The binder covers a mixed surface on Csx16, a CRISPR-associated protein from Pseudomonadota. A largely nonpolar patch of leucines and a proline lies between a polar stretch, bearing arginine, histidines and acidic residues, and a loop that offers another arginine and an exposed glycine. All structures and effects here come from computational prediction, and real binding may differ.

Target sequence: MGLRNDIEHGGYRKKLLPADAISEQLERFVSEFERAQPSEVAPPKPGAVWFVSRHPGAVEWARRQGIQVDRLVDHLEIDQVQESDVVIGTLPVHLAAAVSARGARFLNLSLDLPPDERGKELSTDDLERFGARLEEYRLERIGEHRPASI

Starting binder: MSREEMREIAKEAIRTYLKNNGLSLPKNMIAPDILAILYDLGKYDDKFGDLHEDVSLTGDDEVVEEAYRELQ

Predicted structure:
Amino acid sequence: MGLRNDIEHGGYRKKLLPADAISEQLERFVSEFERAQPSEVAPPKPGAVWFVSRHPGAVEWARRQGIQVDRLVDHLEIDQVQESDVVIGTLPVHLAAAVSARGARFLNLSLDLPPDERGKELSTDDLERFGARLEEYRLERIGEHRPASI
Amino acid sequence: MSREEMREIAKEAIRTYLKNNGLSLPKNMIAPDILAILYDLGKYDDKFGDLHEDVSLTGDDEVVEEAYRELQ
């Protein structure tokens, strides 16, 4: 269906309204962003907050946390990520490193899922029950190595 | 999604990648390689992106490595 592609390219921003609380990680993001905008430079633009997920339960979880999402996509096109953006979701390691390399922040949506719960569809309540949280990583691709050199 | 279904999707992703690139099955494919394939193919077919996200959220890299071993 073509509607998902329109959403992925950010034609219509899906703004999750703030819940009653802002997570400690989100509060630090706002404070760091405000400090990075000195008054003597060109008027700063706030970085976009990306939420990269195909999982409706994760999207609802973000809403419950009060995360204001500027761009909700199911696939991140790395060339669209700009310096000072915040990218939330799960990404393959090389893309998470590319986010960091572009001066953006990467916040991983992380769970503590017991092995006997694997393979089950997870609701928003399940995400909360299994400790859903944002963990910030700054990743760097160091180089390319052949298996024999390890 | 059942574990068997996950393995079948991962195998399809690996086969599709190999076919699209004219490659034989590598001897050293590991979970990060397979997850990257799933993510990239998810641009074109939701089932691959869905599996990438499910494995990434649960941390169950074993299921995609099982799929690779079944292709060997």

At the start, the binder's second helix sets Y39 against the nonpolar patch at target L91, P92 and L95, while K43 pairs with target E77. Its third helix runs past target S53, R54, H55 and T90, and the following loop reaches target R118. Each round is compared with the working design, the best one so far.

Round 1 makes H52→F in the binder's third helix, where the histidine rests on target L91. With this mutation, predicted binding appears greatly enhanced. The binder settles differently, and F52 lies against target T90, L91 and P92, while binder Y39 gives up L91. A wholly nonpolar ring probably suits this patch better than an imidazole, whose nitrogens need polar partners. H52→F enters the working design.

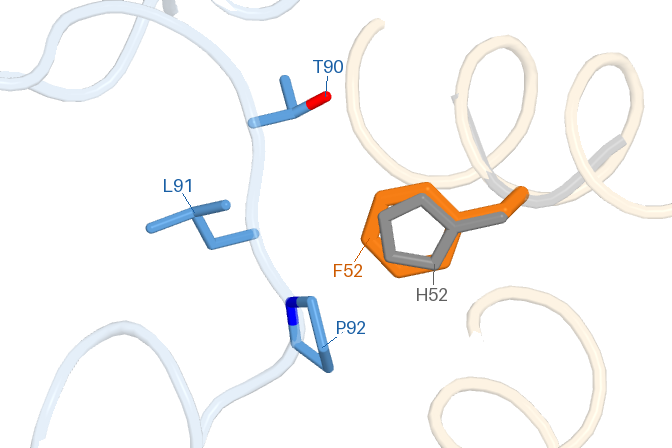
H52→F beside target T90, L91 and P92, with the old side chain in gray, the new one in orange and target residues in blue. Dashes in these pictures mark polar contacts in a single prediction; a bond that most other predictions lack is treated as absent in the text.

Round 2 combines Y39→N and L57→I. Binder Y39 touches target H75, P92 and L95 and hydrogen-bonds to the backbone of L76; binder L57 meets target H55, T90 and L109. The predicted change in binding is a large decrease, and the model cannot place the binder reliably. Asparagine is probably too short and polar to replace the tyrosine, though isoleucine's branching may also matter. Neither is kept.

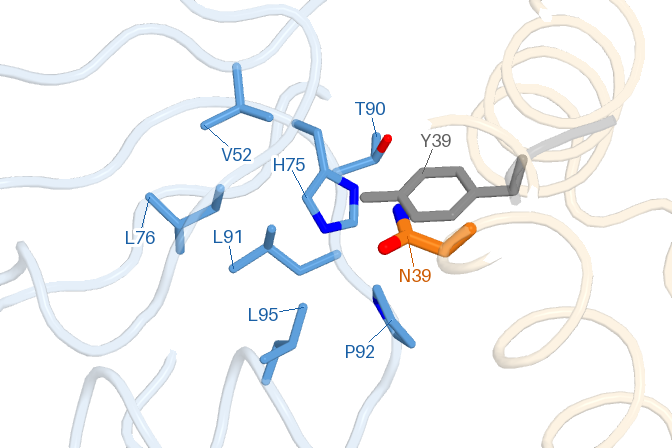
Y39→N with target H75, L76, P92 and L95 among the surrounding residues.

Round 3 pairs A36→L with F52→I. Binder A36, in the second helix, grazes target P92 and H94, and F52 covers target T90 through P92. The variant's computed affinity falls sharply. L36 only brushes H94, and I52 retains just a faint contact with P92. A likely reading is that a branched side chain cannot match the ring's broad face, although the mutations are not separated here. The working design stands.

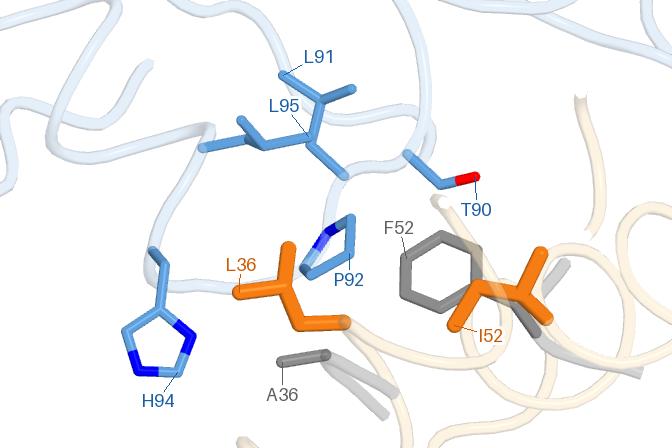
F52→I and A36→L near target T90, L91, P92, H94 and L95.

Round 4 makes D50→E and E53→Q in the third helix. Binder D50 forms a salt bridge with target R54. Binder E53 hydrogen-bonds to target S53 and the R54 backbone, and lies along both residues and H55. With these mutations, modelled affinity drops steeply. Q53 keeps the hydrogen bonds, but E50 hardly reaches R54. The lost salt bridge, the removal of a negative charge near the arginine, or both may be responsible. The pair is set aside.

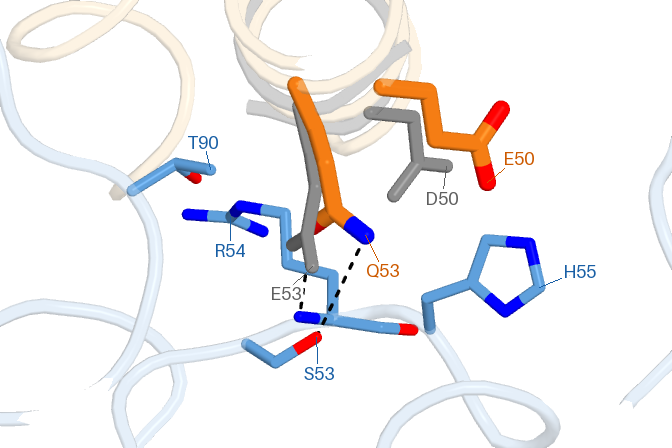
E53→Q and D50→E beside target S53, R54, H55 and T90.

Round 5 tries Y39→M with S56→G. Binder Y39 spans target H75, L76, P92 and L95, and binder S56 sits against target T90. Predicted binding appears greatly diminished, and no dependable complex emerges. Methionine is nonpolar but has neither ring nor hydroxyl, and glycine may loosen the third helix. Either could explain the loss, and neither goes forward.

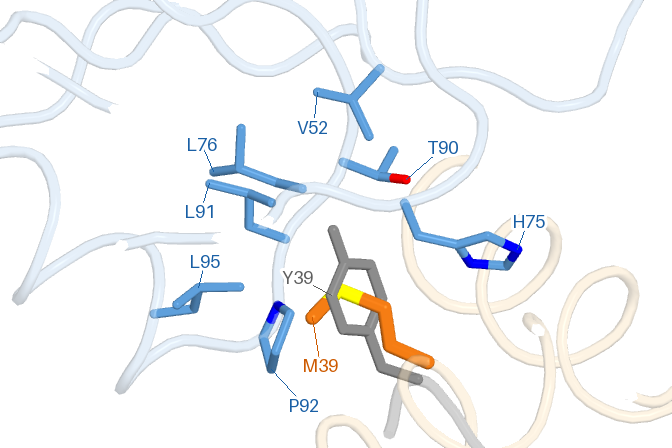
Y39→M near target H75, L76, P92 and L95.

Round 6 makes E53→W alone, replacing the binder glutamate that hydrogen-bonds to target S53 and the R54 backbone. The expected effect on binding is a large decrease. In a shifted complex, W53 touches target S53, H55, A58, T90 and L109, but the hydrogen bonds are gone. Broader packing, and even a new salt bridge between binder D54 and target R118, apparently cannot replace the glutamate's polar fit. E53 stays.

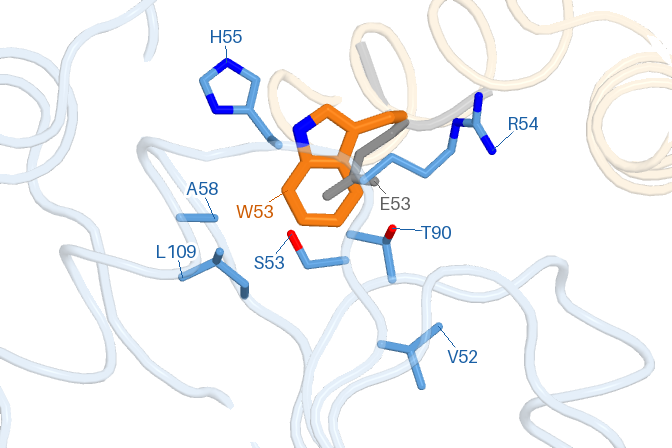
E53→W among target S53, R54, H55, A58, T90 and L109.

Round 7 combines N28→Y and Y39→A. Binder N28 is a loop residue with no lasting target contact, while Y39 lies between target H75 and the nonpolar patch. This variant's predicted affinity decreases greatly, and its position on the target becomes uncertain. Alanine removes both the ring and the hydroxyl. Every replacement of Y39 has come with another mutation, but their shared outcome suggests that the tyrosine is an anchor. The working design is unchanged.

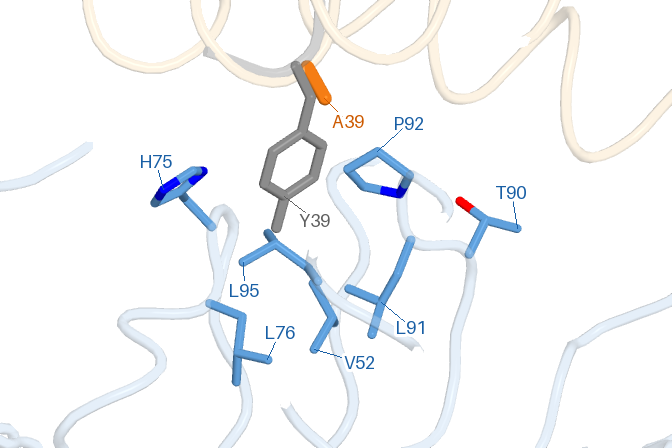
Y39→A with target H75, L76, P92 and L95 around the site.

Round 8 makes K43→A and K47→E. Binder K43 leans on target H75 and forms a salt bridge with target E77; binder K47 has no regular partner on the target. Computed affinity slips a long way. A43 still meets H75 but cannot pair with E77, and E47 stays clear of the target. The missing bridge is a plausible cause, perhaps compounded by a more negative binder facing the target's acidic residues. Both lysines remain.

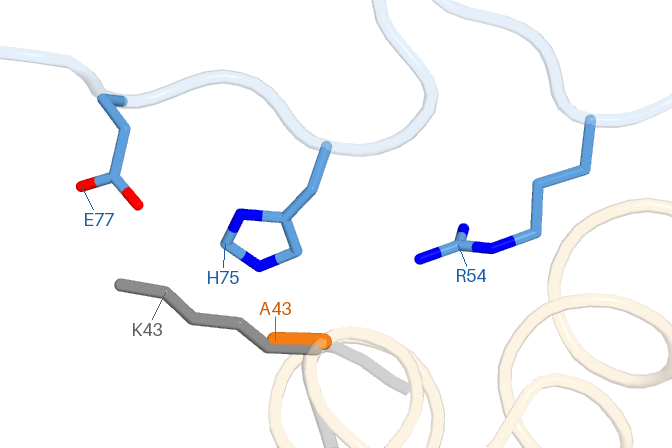
K43→A beside target R54, H75 and E77.

Round 9 pairs D46→G with E53→A, both in the third helix. Binder D46 contacts target R54 through a salt bridge, and binder E53 bonds to that arginine's backbone and to target S53. With both mutations present, modelled binding appears much weaker, with no trustworthy placement of the binder. Stripping these carboxylates probably dismantles much of the polar network around R54, though their shares cannot be separated. Neither is adopted.

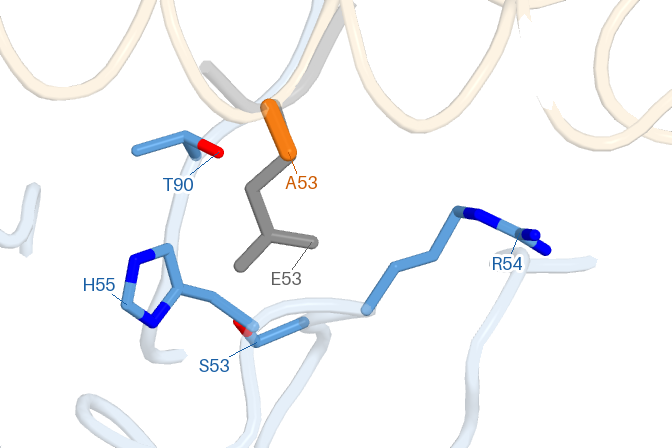
E53→A near target S53, R54, H55 and T90.

Round 10 tries D50→G and F52→M, changing a binder salt bridge to target R54 and the ring over target T90, L91 and P92. The prediction is a large decrease in binding. G50 scarcely touches R54, and M52 holds L91 and P92 but loses T90. A flexible chain may cover the patch less well than a ring, while glycine forfeits both charge and helix stability. The working design keeps D50 and F52.

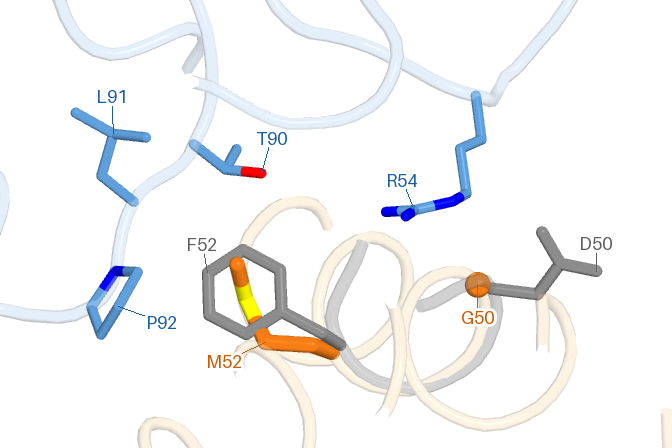
F52→M and D50→G with target R54, T90, L91 and P92, the old binder overlaid on the new pose.

Round 11 makes M1→I and A36→L. The backbone of binder M1 hydrogen-bonds to that of target G119, and binder A36 lightly contacts target P92 and H94. The variant's predicted affinity is roughly maintained. I1 only skims G119, whereas L36 sits more firmly against P92 and H94, so the effects may cancel or both be small. Leucine seems tolerable at 36, which points to F52→I as the likelier problem in round 3. Neither mutation is carried forward.

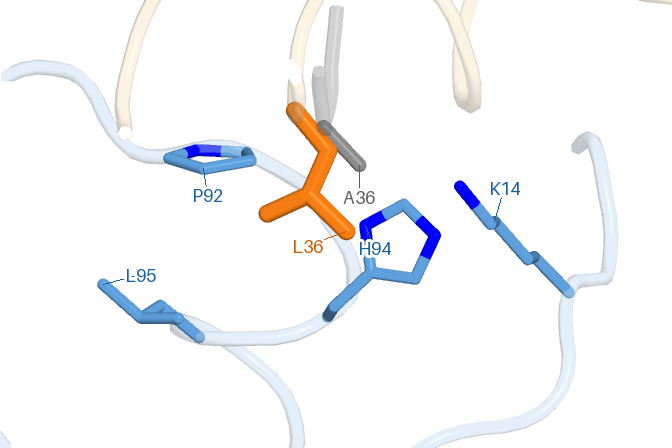
A36→L near target K14, P92, H94 and L95.

Round 12 makes N28→T alone, at a binder loop position with no persistent target contact. Here computed affinity slips. T28 also stays off the target, although the binder moves and its Y39 regains target L91. The contacts do not explain the loss. N28 is retained.

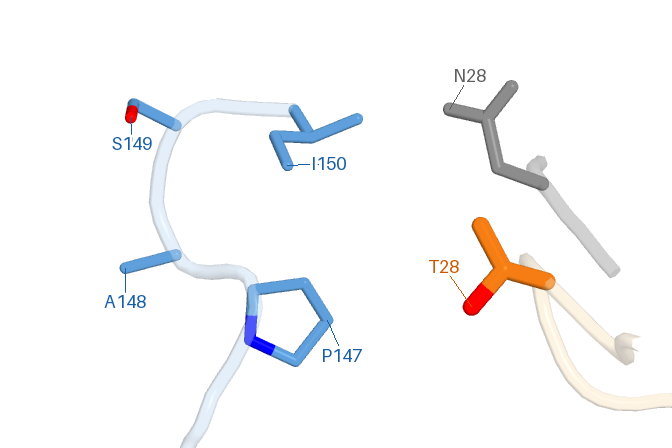
N28→T with target P147, A148, S149 and I150.

Round 13 makes K43→A by itself, at the binder lysine that touches target H75 and pairs with target E77. In its presence, predicted binding appears diminished. A43 keeps the H75 contact without the salt bridge, which supports a role for the positive charge. The loss is smaller than in round 8, suggesting that K47→E adds a cost there. K43 stays.

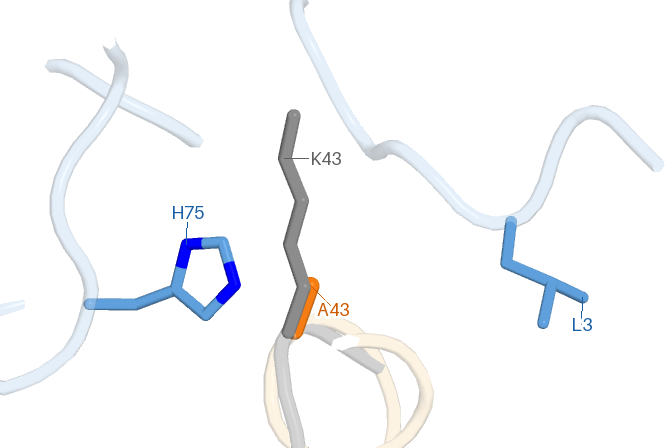
K43→A with target L3 and H75, the old binder superimposed on the new pose.

Round 14 combines K27→N and D46→T. Binder K27 is in a loop without a steady partner on the target, and binder D46 is salt-bridged to target R54. The modelled change in binding is a decrease. N27 makes no stable contact, and T46 only grazes R54. Losing the charge pair is the most direct explanation, though round 12 shows that changes in this binder loop can also matter. The pair is dropped.

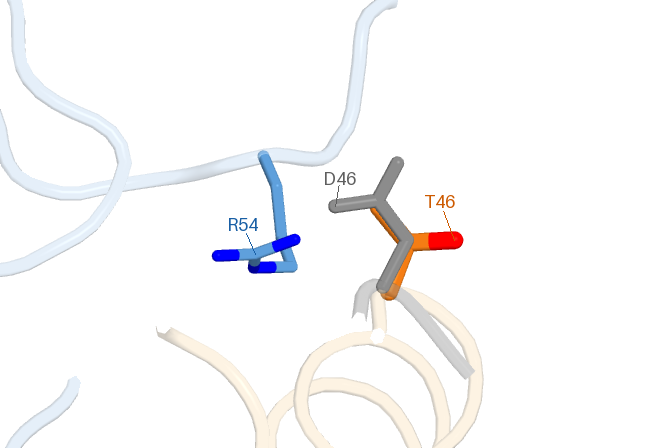
D46→T beside target R54.

Round 15 makes D54→L in the binder's third helix, where the aspartate has no consistent target contact. The variant's expected affinity is about the same. L54 brushes target L113 and G119, and binder L57 trades target H55 for L111. These light contacts seem to add little, and the working design stays as it is.

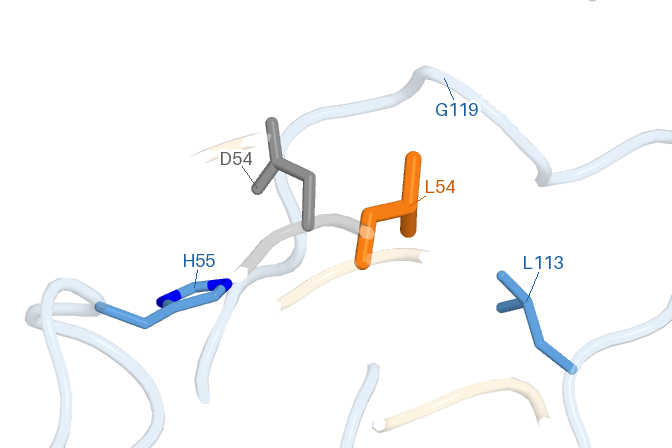
D54→L near target H55, L113 and G119.

Round 16 pairs D40→S with D60→Y. Binder D40, in the second helix, just reaches target H94; binder D60, in the loop after the third helix, lies against target R118 in a salt bridge. With these mutations, predicted affinity climbs. S40 leaves the interface, Y60 rests against R118 and G119, and binder L57 picks up target L111. An aromatic face along the arginine and glycine may be worth more than the exposed charge pair, though removing D40 could contribute. Both join the working design.

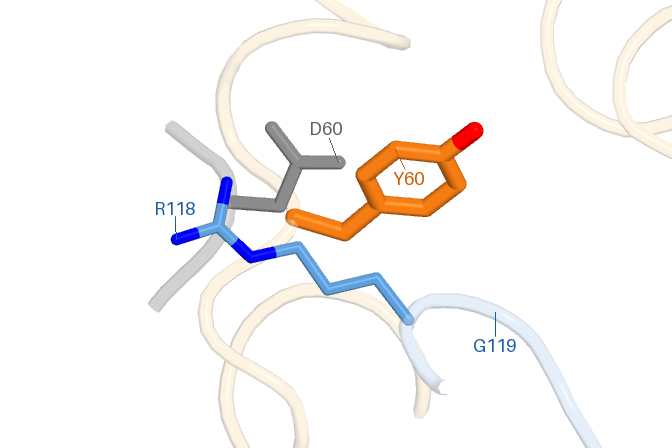
D60→Y beside target R118 and G119.

Round 17 makes D54→L and G59→Y. Binder D54 still lacks a regular target contact, and binder G59, in the loop, only skims target R118. Computed binding appears enhanced. Y59 lies against target L111 and L113 and hydrogen-bonds to the L111 backbone, while L54 meets target G119 and E121. Binder T58 gains a hydrogen bond to the G119 backbone and a contact with target L122, and binder S56 leaves target T90. Since D54→L makes little difference in round 15, the tyrosine is the likelier driver, but the background has changed and the two may cooperate. Both are carried forward.

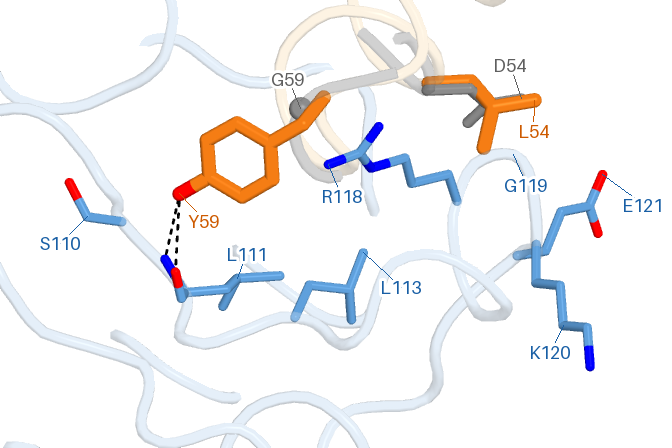
G59→Y and D54→L among target L111, L113, R118, G119 and E121.

Round 18 tries K43→I and Y44→D in the second helix. Binder K43 contacts target H75 and E77, while binder Y44 has no sustained contact with the target. The predicted change in binding is a large decrease, and the model finds no convincing arrangement for the complex. Isoleucine, like alanine, cannot form the E77 salt bridge, and aspartate at 44 may disturb the binder's own fold. Neither is kept.

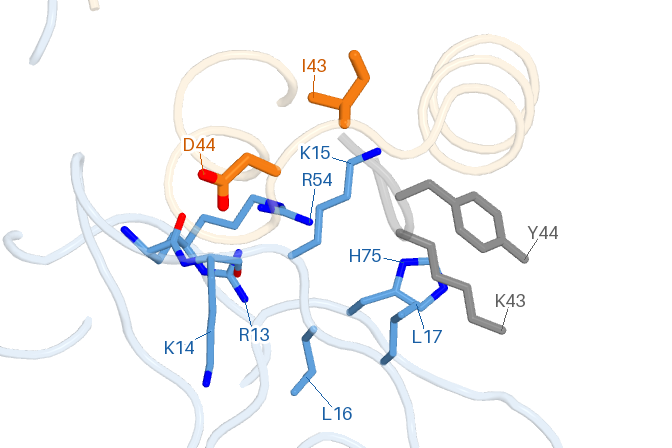
K43→I and Y44→D with target R13 through L17, R54 and H75, the variant overlaid on the earlier design's pose.

The best design is the one from round 17, carrying D40→S, H52→F, D54→L, G59→Y and D60→Y. It is predicted to bind far better than the starting binder, and its interface is modelled with confidence.

Final binder: MSREEMREIAKEAIRTYLKNNGLSLPKNMIAPDILAILYSLGKYDDKFGDLFELVSLTYYDEVVEEAYRELQ

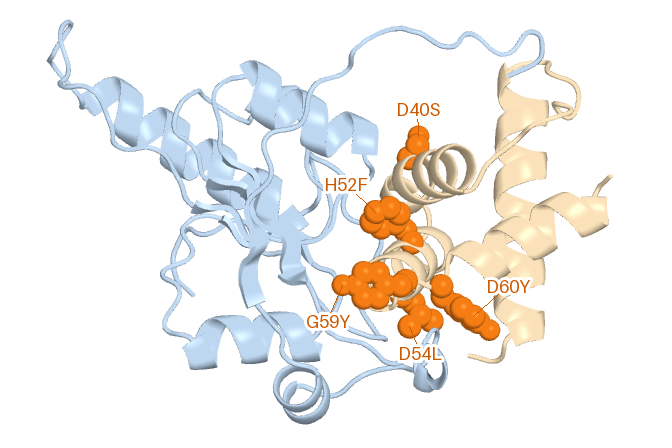
The final complex, with the target in pale blue, the binder in pale orange and side chains that differ from the start as orange spheres.

For this target, the predictions favor aromatic side chains on the nonpolar surfaces. Phenylalanine at binder 52 covers target T90, L91 and P92, and is the best-supported gain. Tyrosine at binder 39 joins contacts with target H75, P92 and L95 to a hydrogen bond with the L76 backbone. Tyrosines at binder 59 and 60 extend the interface over target L111, L113, R118 and G119, supported by binder L54, L57 and T58, although each tyrosine arrives with a second mutation.

On the polar side, the predictions favor keeping matched charges and hydrogen bonds: lysine at binder 43 for target E77, aspartate at binder 46 and probably 50 near target R54, and glutamate at binder 53 for target S53 and the R54 backbone. They argue against nonaromatic replacements at 39 or 52, uncharged residues at 43 or 46, and a bulky ring at 53. Extra contact alone is no guarantee of better predicted binding, and even a binder position off the interface, such as 28, can carry a cost when changed.